Mutating a minibinder against an Oceanospirillales aspartyl/asparaginyl beta-hydroxylase

The starting design was a 63-residue minibinder that lay with its first strand paired along a strand of the target, an aspartyl/asparaginyl beta-hydroxylase from Oceanospirillales.

Target: MMAGTIEVYDNPSIEHLPDRVKLNRNYDVQRLKNDVTTITSSLRQQSYIYYMPVMLAKDVRDPVNHNWLAEHMLEGCPYLQSILSEFKAPIVSVRLMRLEPGAELKEHTDPTLDAVHKEVVRLTLPIFSFEEALFLLNGTRVDMQPGELWYLKLSEKHSVHNNSTVERINMSIDLEWNSWVEELLISGFDTLT

Starting binder: MEEVKRYLKERNGKVTEEFVIEFKGREVHTAIYVTSDNYFVVVAEKEGKVEVKVYPRRRWGER

Predicted structure:
């Protein structure tokens, strides 16, 4: 019997993930910025999260057709498209989290975004991010750099503070849970293997 | 605002996210709902003015 010789527990479980995990992905910062600038140059400026006015269906515009607007925003963004195409999990939403200079996303929690629920996981990809753009999680700064991909435990208290003179932009990617997402999160935590 | 409330009630919208952005001493209150027919509805309120965005809740790029 070989069973008693080696029984290796070599992967952490989802329940043991820390509140911040740098994932095994790195992206070209300049290509990210070029694509995002294409999107932001065509949008009205907002002081927080990008959004666009929507006329409800009974008036003029049918809200059911909003999928063409989302796909239309990425038509000039080949790098973002290539990044999103590499995820082997259903993508529920992609957002640009824009904060104007001096803006603050006040402290809150997102209880449904915890990986322990195995439902929806939000990944964070900083693009226009810098020292004066503070992401605080559980009272401490998350030291994220542009082009990195992070899992953050957003079910716990977090806030964002743009103490700079320029716009801060991160991309949030919401994925439906599957084994690919699980492997991505665990492998990021298990960086010493 | 009454149109937004009626729309959400009719589609059984349930709030999934709420947050506040502060900018130049002013607050923008945002709530994101998921409807029973699988849409995200983003409602942002600033000084009594409401902006609404509706997004399909499905795989990105799928059609």
């Amino acid at each position: 019997m070989m069973a008693g010789t080696i029984e290796v527990y070599d992967n952490p479980s989802i329940e043991h993930l820390p509140d911040r995990v740098k994932l095994n992905r790195n992206y070209d910062v300049q290509r990210l910025k070029n694509d995002v600038t294409t999107i932001t140059s065509s949008l009205r400026q907002q002081s927080y999260i990008y959004y666009m006015p929507v006329m409800l269906a009974k008036d003029v515009r049918d809200p059911v057709n909003h999928n063409w607007l989302a796909e239309h925003m990425l038509e000039g963004c080949p790098y973002l498209q290539s990044i999103l195409s590499e995820f082997k999990a259903p993508i529920v939403s992609v957002r640009l989290m824009r904060l104007e200079p001096g803006a603050e996303l006040k402290e809150h929690t997102d209880p449904t975004l915890d990986a322990v629920h195995k439902e929806v996981v939000r990944l964070t990809l900083p693009i226009f991010s810098f020292e004066e753009a503070l992401f605080l999680l559980n009272g401490t700064r998350v030291d994220m750099q542009p082009g990195e991909l992070w899992y953050l435990k957003l079910s716990e208290k977090h806030s964002v503070h743009n103490n700079s003179t320029v716009e801060r932009i991160n991309m949030s990617i919401d994925l439906e849970w599957n084994s690919w997402v699980e492997e991505l999160l665990i492998s990021g935590f298990d960086t010493l293997t | 605002m009454e149109e937004v409330k009626r729309y959400l009630k009719e589609r059984n919208g349930k709030v999934t996210e709420e947050f506040v952005i502060e900018f130049k001493g002013r607050e923008v209150h945002t709530a994101i709902y998921v409807t029973s027919d699988n849409y995200f509805v983003v409602v942002a309120e600033k000084e009594g003015k409401v902006e609404v965005k509706v997004y399909p809740r499905r795989r990105w790029g799928e059609r």

The binder's Val20 and Glu22 formed backbone hydrogen bonds with target Lys106 and Glu104. Along the same strand, the binder's Glu17, Phe19 and Ile21 faced the target, while its C-terminal loop placed Trp60 against target Leu74, Leu84 and Ile91. All structures and binding effects described here were calculated, and none was measured. Mutations are always in the binder, and each design was compared with its parent, the best design up to that point.

Phe40Tyr was predicted to be harmless. The phenylalanine in the third strand had rested on target Val92 and Ser93, whereas the tyrosine found no stable contact. The binder shifted and its Val28 reached target Tyr51, which may have offset the loss. The parent was kept.

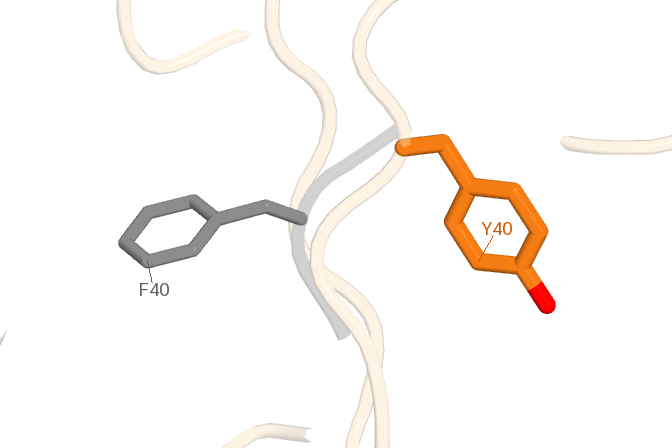
Phe40Tyr with the old binder overlaid on the new pose, the old side chain in gray and the new in orange; target residues, blue in these close-ups, are too distant to appear here. Dashes in these pictures mark polar contacts in a single prediction; the discussion ignores those that don't recur across predictions.

Glu17Ala+Val54His was disfavored by the calculation. Glu17 had formed salt bridges with target Arg95 and Arg122, and alanine only grazed Arg95. In the fourth strand, histidine lost the valine's packing against target Pro63 and His66. The binder's Trp60 also lost its backbone hydrogen bond to target Ile91. Either mutation could have been responsible.

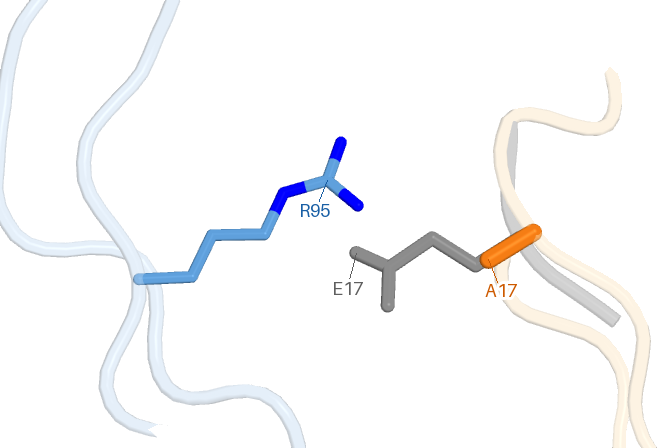
Glu17Ala near target Arg95, with the old binder overlaid on the new pose.

With Lys53Trp+Arg58Trp, computed binding stayed about level. Position 53, in the fourth strand, had no lasting contact with either side chain. In the loop, Arg58 had leaned on target Asn67, while tryptophan just brushed target Val92. Neither large ring found much surface to cover, and the parent stayed.

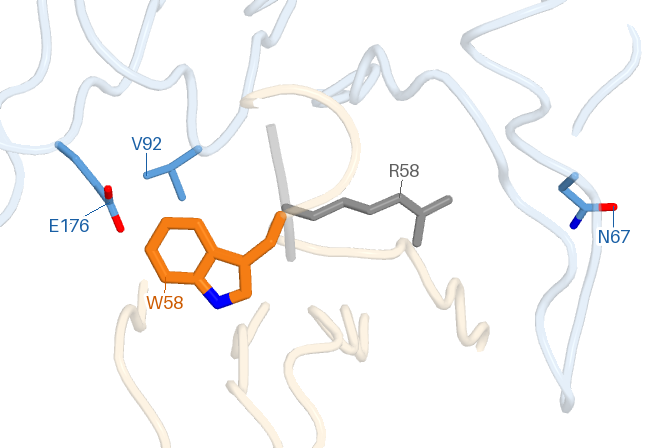
Arg58Trp with target Asn67, Val92 and Glu176.

Computed binding went down with Phe19Leu+Pro56Thr. Leucine kept the phenylalanine's contacts with target Leu105 and His108 but lost Ile49. At the end of the fourth strand, proline had sat against target His66 and Asn67, whereas threonine only skimmed the target around Leu56 to Val60. Reduced packing at either position could explain the drop.

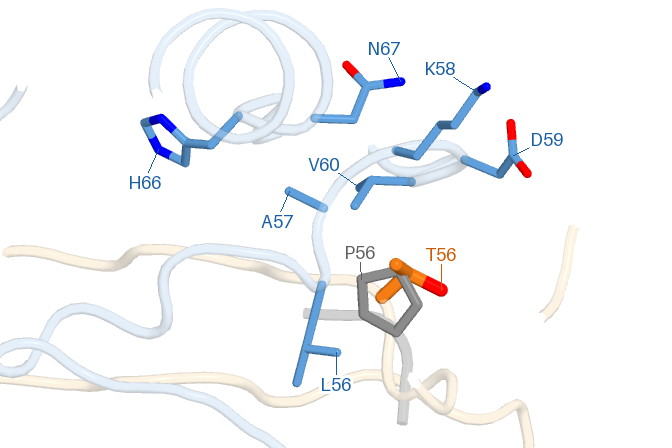
Pro56Thr with target Leu56 to Val60, His66 and Asn67.

Ile32Pro+Glu51Ala was predicted to be very harmful. In the parent, Ile32 in the second strand and Glu51 in the fourth had only faint contact with target Arg95 and Gln46, respectively. The mutant could not be placed reliably on the target. Proline lacks the backbone NH used in strand pairing, so damage to the binder's sheet is plausible, though the two mutations were not separated.

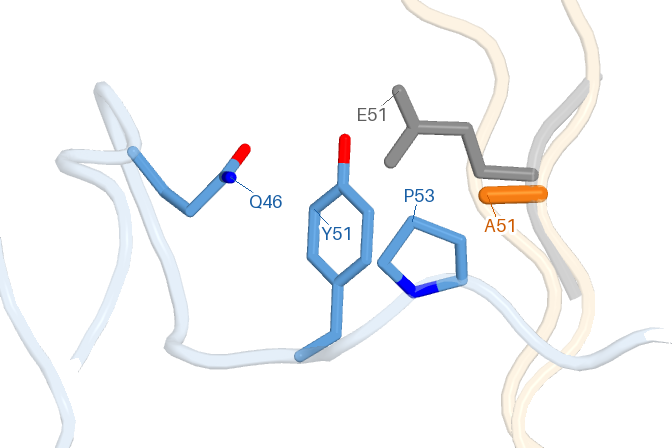
Glu51Ala overlaid on the parent's pose, with target Gln46, Tyr51 and Pro53.

Glu17Ala on its own lowered computed binding. The salt bridges with target Arg95 and Arg122 were gone again, and new contacts elsewhere in the shifted pose did not make up for them. Although the glutamate sat near target Asp110 and Asp174, attraction to the two arginines apparently outweighed that repulsion.

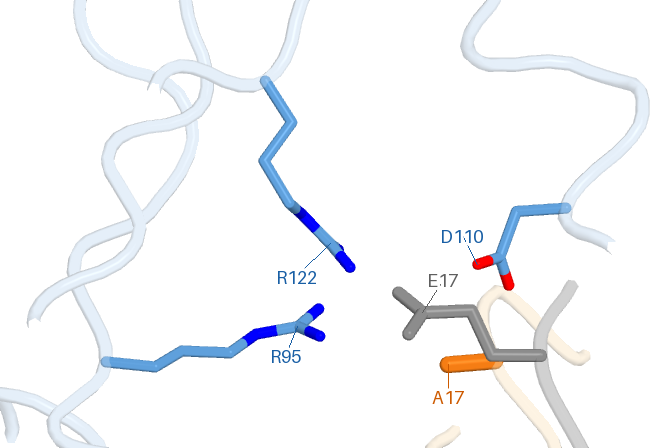
Glu17Ala with target Arg95, Asp110 and Arg122.

Glu22Arg was favored by the calculation. This first-strand position was paired through its backbone with target Glu104, which had put two negative side chains close together. Arginine kept both the backbone hydrogen bond and the packing on target Lys106, and added a salt bridge with Glu104. Turning repulsion into attraction was the likely benefit. This design became the parent.

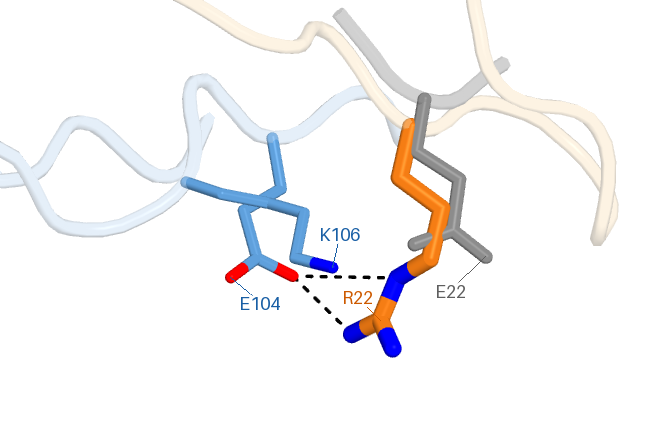
Glu22Arg with target Glu104 and Lys106.

Phe19Ile+Arg58Lys sent computed binding sharply down. In the new parent, Phe19 lay against target Pro53, Leu105 and His108, and isoleucine held only the last two. The loop lysine gained a hydrogen bond involving the backbone with the target's own Lys58, where arginine had made only glancing contacts. The binder's Phe40 also slipped off target Ser93. Both designs with a smaller aliphatic residue at 19 had lost ground, suggesting that the ring mattered, but each carried a second mutation.

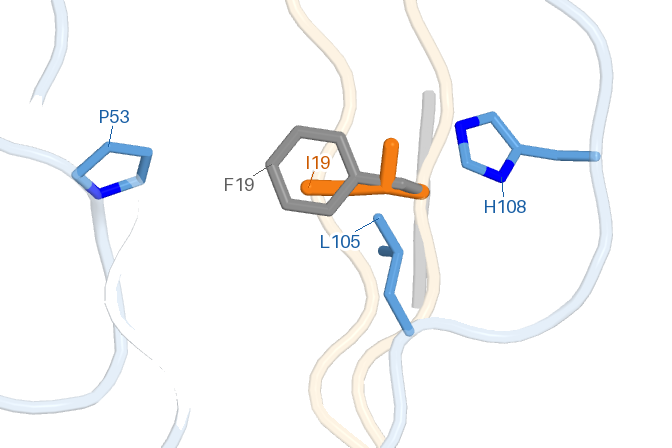
Phe19Ile with target Pro53, Leu105 and His108.

The calculation was essentially indifferent to Arg59Ser. This loop arginine had packed against target Pro90 and formed a salt bridge with Glu176, while serine hardly reached Ile91 and Val92. The binder's Trp60 lost its backbone bond to target Ile91, and its Glu51 picked up target Ile49. The salt bridge seemed dispensable, perhaps because exposed charge pairs compete with water. The parent was unchanged.

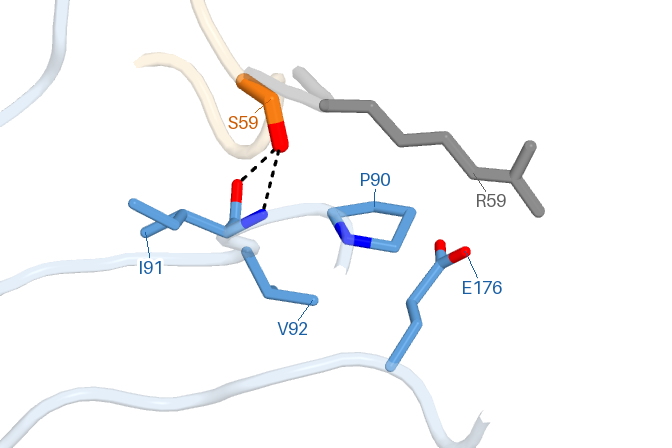
Arg59Ser with target Pro90, Ile91, Val92 and Glu176.

Glu18Ile+Lys46Gly was predicted to be harmful. Position 18 in the first strand only grazed target His108 before and after, and position 46 in the third had no stable contact either way. The pose moved, separating the binder's Phe40 from target Ser93 and pairing its Arg63 with target Glu71. Contacts at the mutated positions did not explain the result.

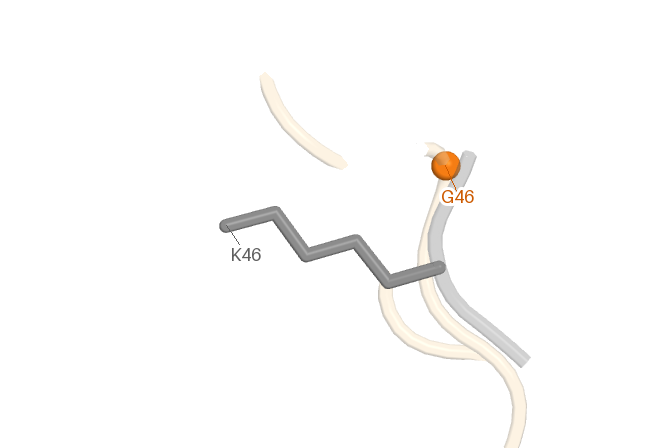
Lys46Gly with the old binder overlaid on the new pose and no target residue near enough to draw.

Arg57Trp was strongly disfavored by the calculation. Arginine had scarcely met target Val92, while tryptophan packed on it and hydrogen bonded to its backbone. However, the binder shifted, its Phe40 left target Ser93 and its Trp60 lost the backbone bond to target Ile91. The bulky ring may have gained its local contacts at the expense of the overall fit.

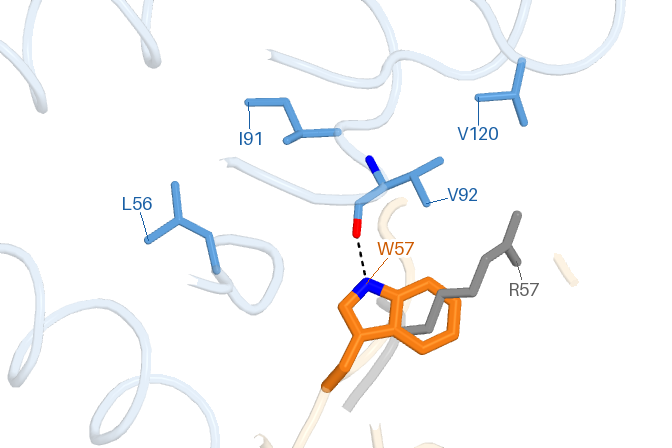
Arg57Trp with target Leu56, Ile91, Val92 and Val120.

Computed binding fell steeply with Glu17Lys+Lys46Glu. No dependable pose emerged for this design. Lys46 had made no lasting contact in the parent, whereas Glu17 had paired with target Arg95 and Arg122. A positive charge facing those arginines was the likelier cause, consistent with the alanine result, though position 46 may have contributed.

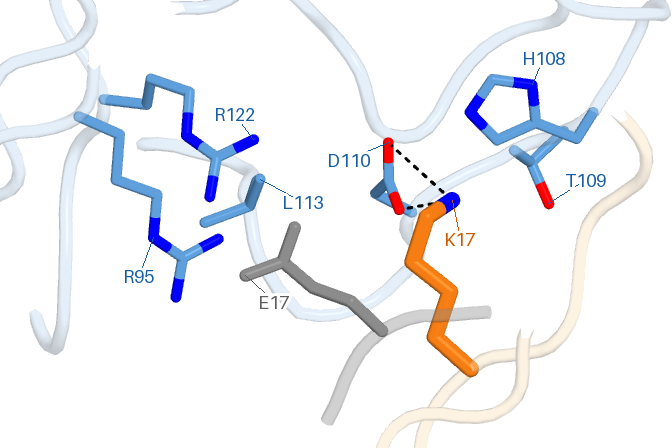
Glu17Lys with target Arg95, Arg122 and neighbors including His108 and Asp110.

Glu51Asn left computed binding roughly where it was. The glutamate had lain against target Tyr48, and the shorter asparagine kept no regular contact. That interaction apparently contributed little, and the parent was retained.

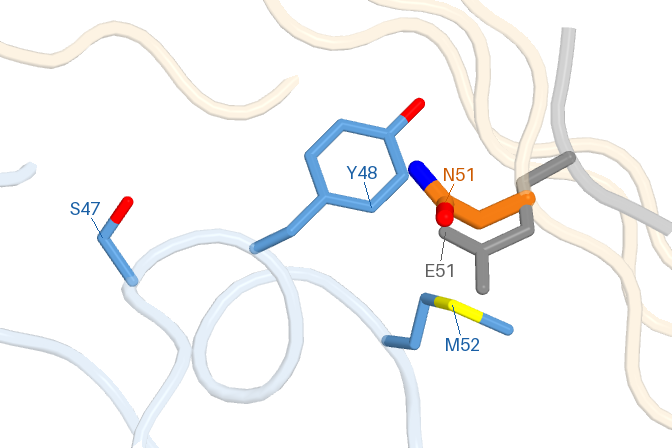
Glu51Asn with target Ser47, Tyr48 and Met52.

The calculation disfavored Glu17Ala+Phe23Ser. Alanine again gave up the salt bridges with target Arg95 and Arg122. At the end of the first strand, Phe23 had covered target Glu100, Gly102 and Ala103. Serine kept Ala103 and hydrogen bonded to Glu100, with which the binder's Lys24 also formed a salt bridge. Since Glu17Ala alone had been harmful in the earlier parent, the serine's own effect remained unclear.

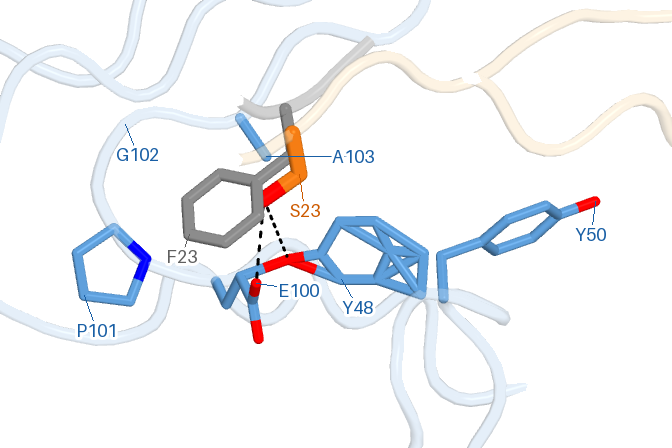
Phe23Ser with target Glu100 to Ala103, Tyr48 and Tyr50.

Glu51Phe+Arg59Phe was predicted to be helpful. Position 51 moved from target Tyr48 to Ala57 and Pro63. Phe59 gave up the arginine's contacts with target Pro90 and Glu176 and settled among Leu69, Ala70, Glu71, Leu74, Leu84, Ile91 and Val94. It took over from the binder's Trp60 the backbone hydrogen bond to target Ile91, and the binder's Arg58 added one to target Val92. Burying a ring in this largely hydrophobic pocket is an appealing explanation, but neither phenylalanine was tested alone. Both were kept.

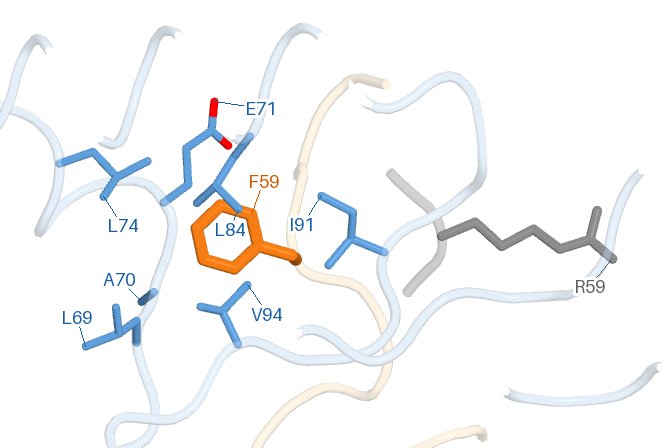
Arg59Phe with target Leu69, Ala70, Glu71, Leu74, Leu84, Ile91 and Val94, the old binder overlaid on the new pose.

That design, carrying Glu22Arg+Glu51Phe+Arg59Phe, was the best overall. Its computed binding was far above that of the start, and its interface was modelled with confidence.

Final binder: MEEVKRYLKERNGKVTEEFVIRFKGREVHTAIYVTSDNYFVVVAEKEGKVFVKVYPRRFWGER

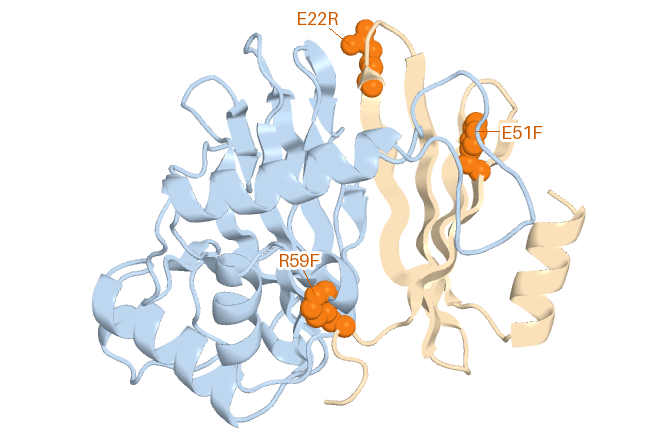
The final complex, with the target in pale blue, the binder in pale orange and the mutated side chains as orange spheres.

For this target, the predictions favored a binder strand paired with target Glu104 and Lys106, carrying a glutamate at 17 for target Arg95 and Arg122 and an arginine at 22 for Glu104. Less directly, they supported keeping Phe19 against target Leu105 and His108. They also favored, as a pair, phenylalanines at 51 near target Pro63 and at 59, where the ring joined the binder's Trp60 against target Leu74, Leu84 and Ile91. Binder positions 40, 53 and 58 tolerated some change. They argued against removing the negative charge at 17 or placing tryptophan at 57 and, from combined mutations only, against lysine at 17, smaller aliphatic residues at 19 and proline in the second strand.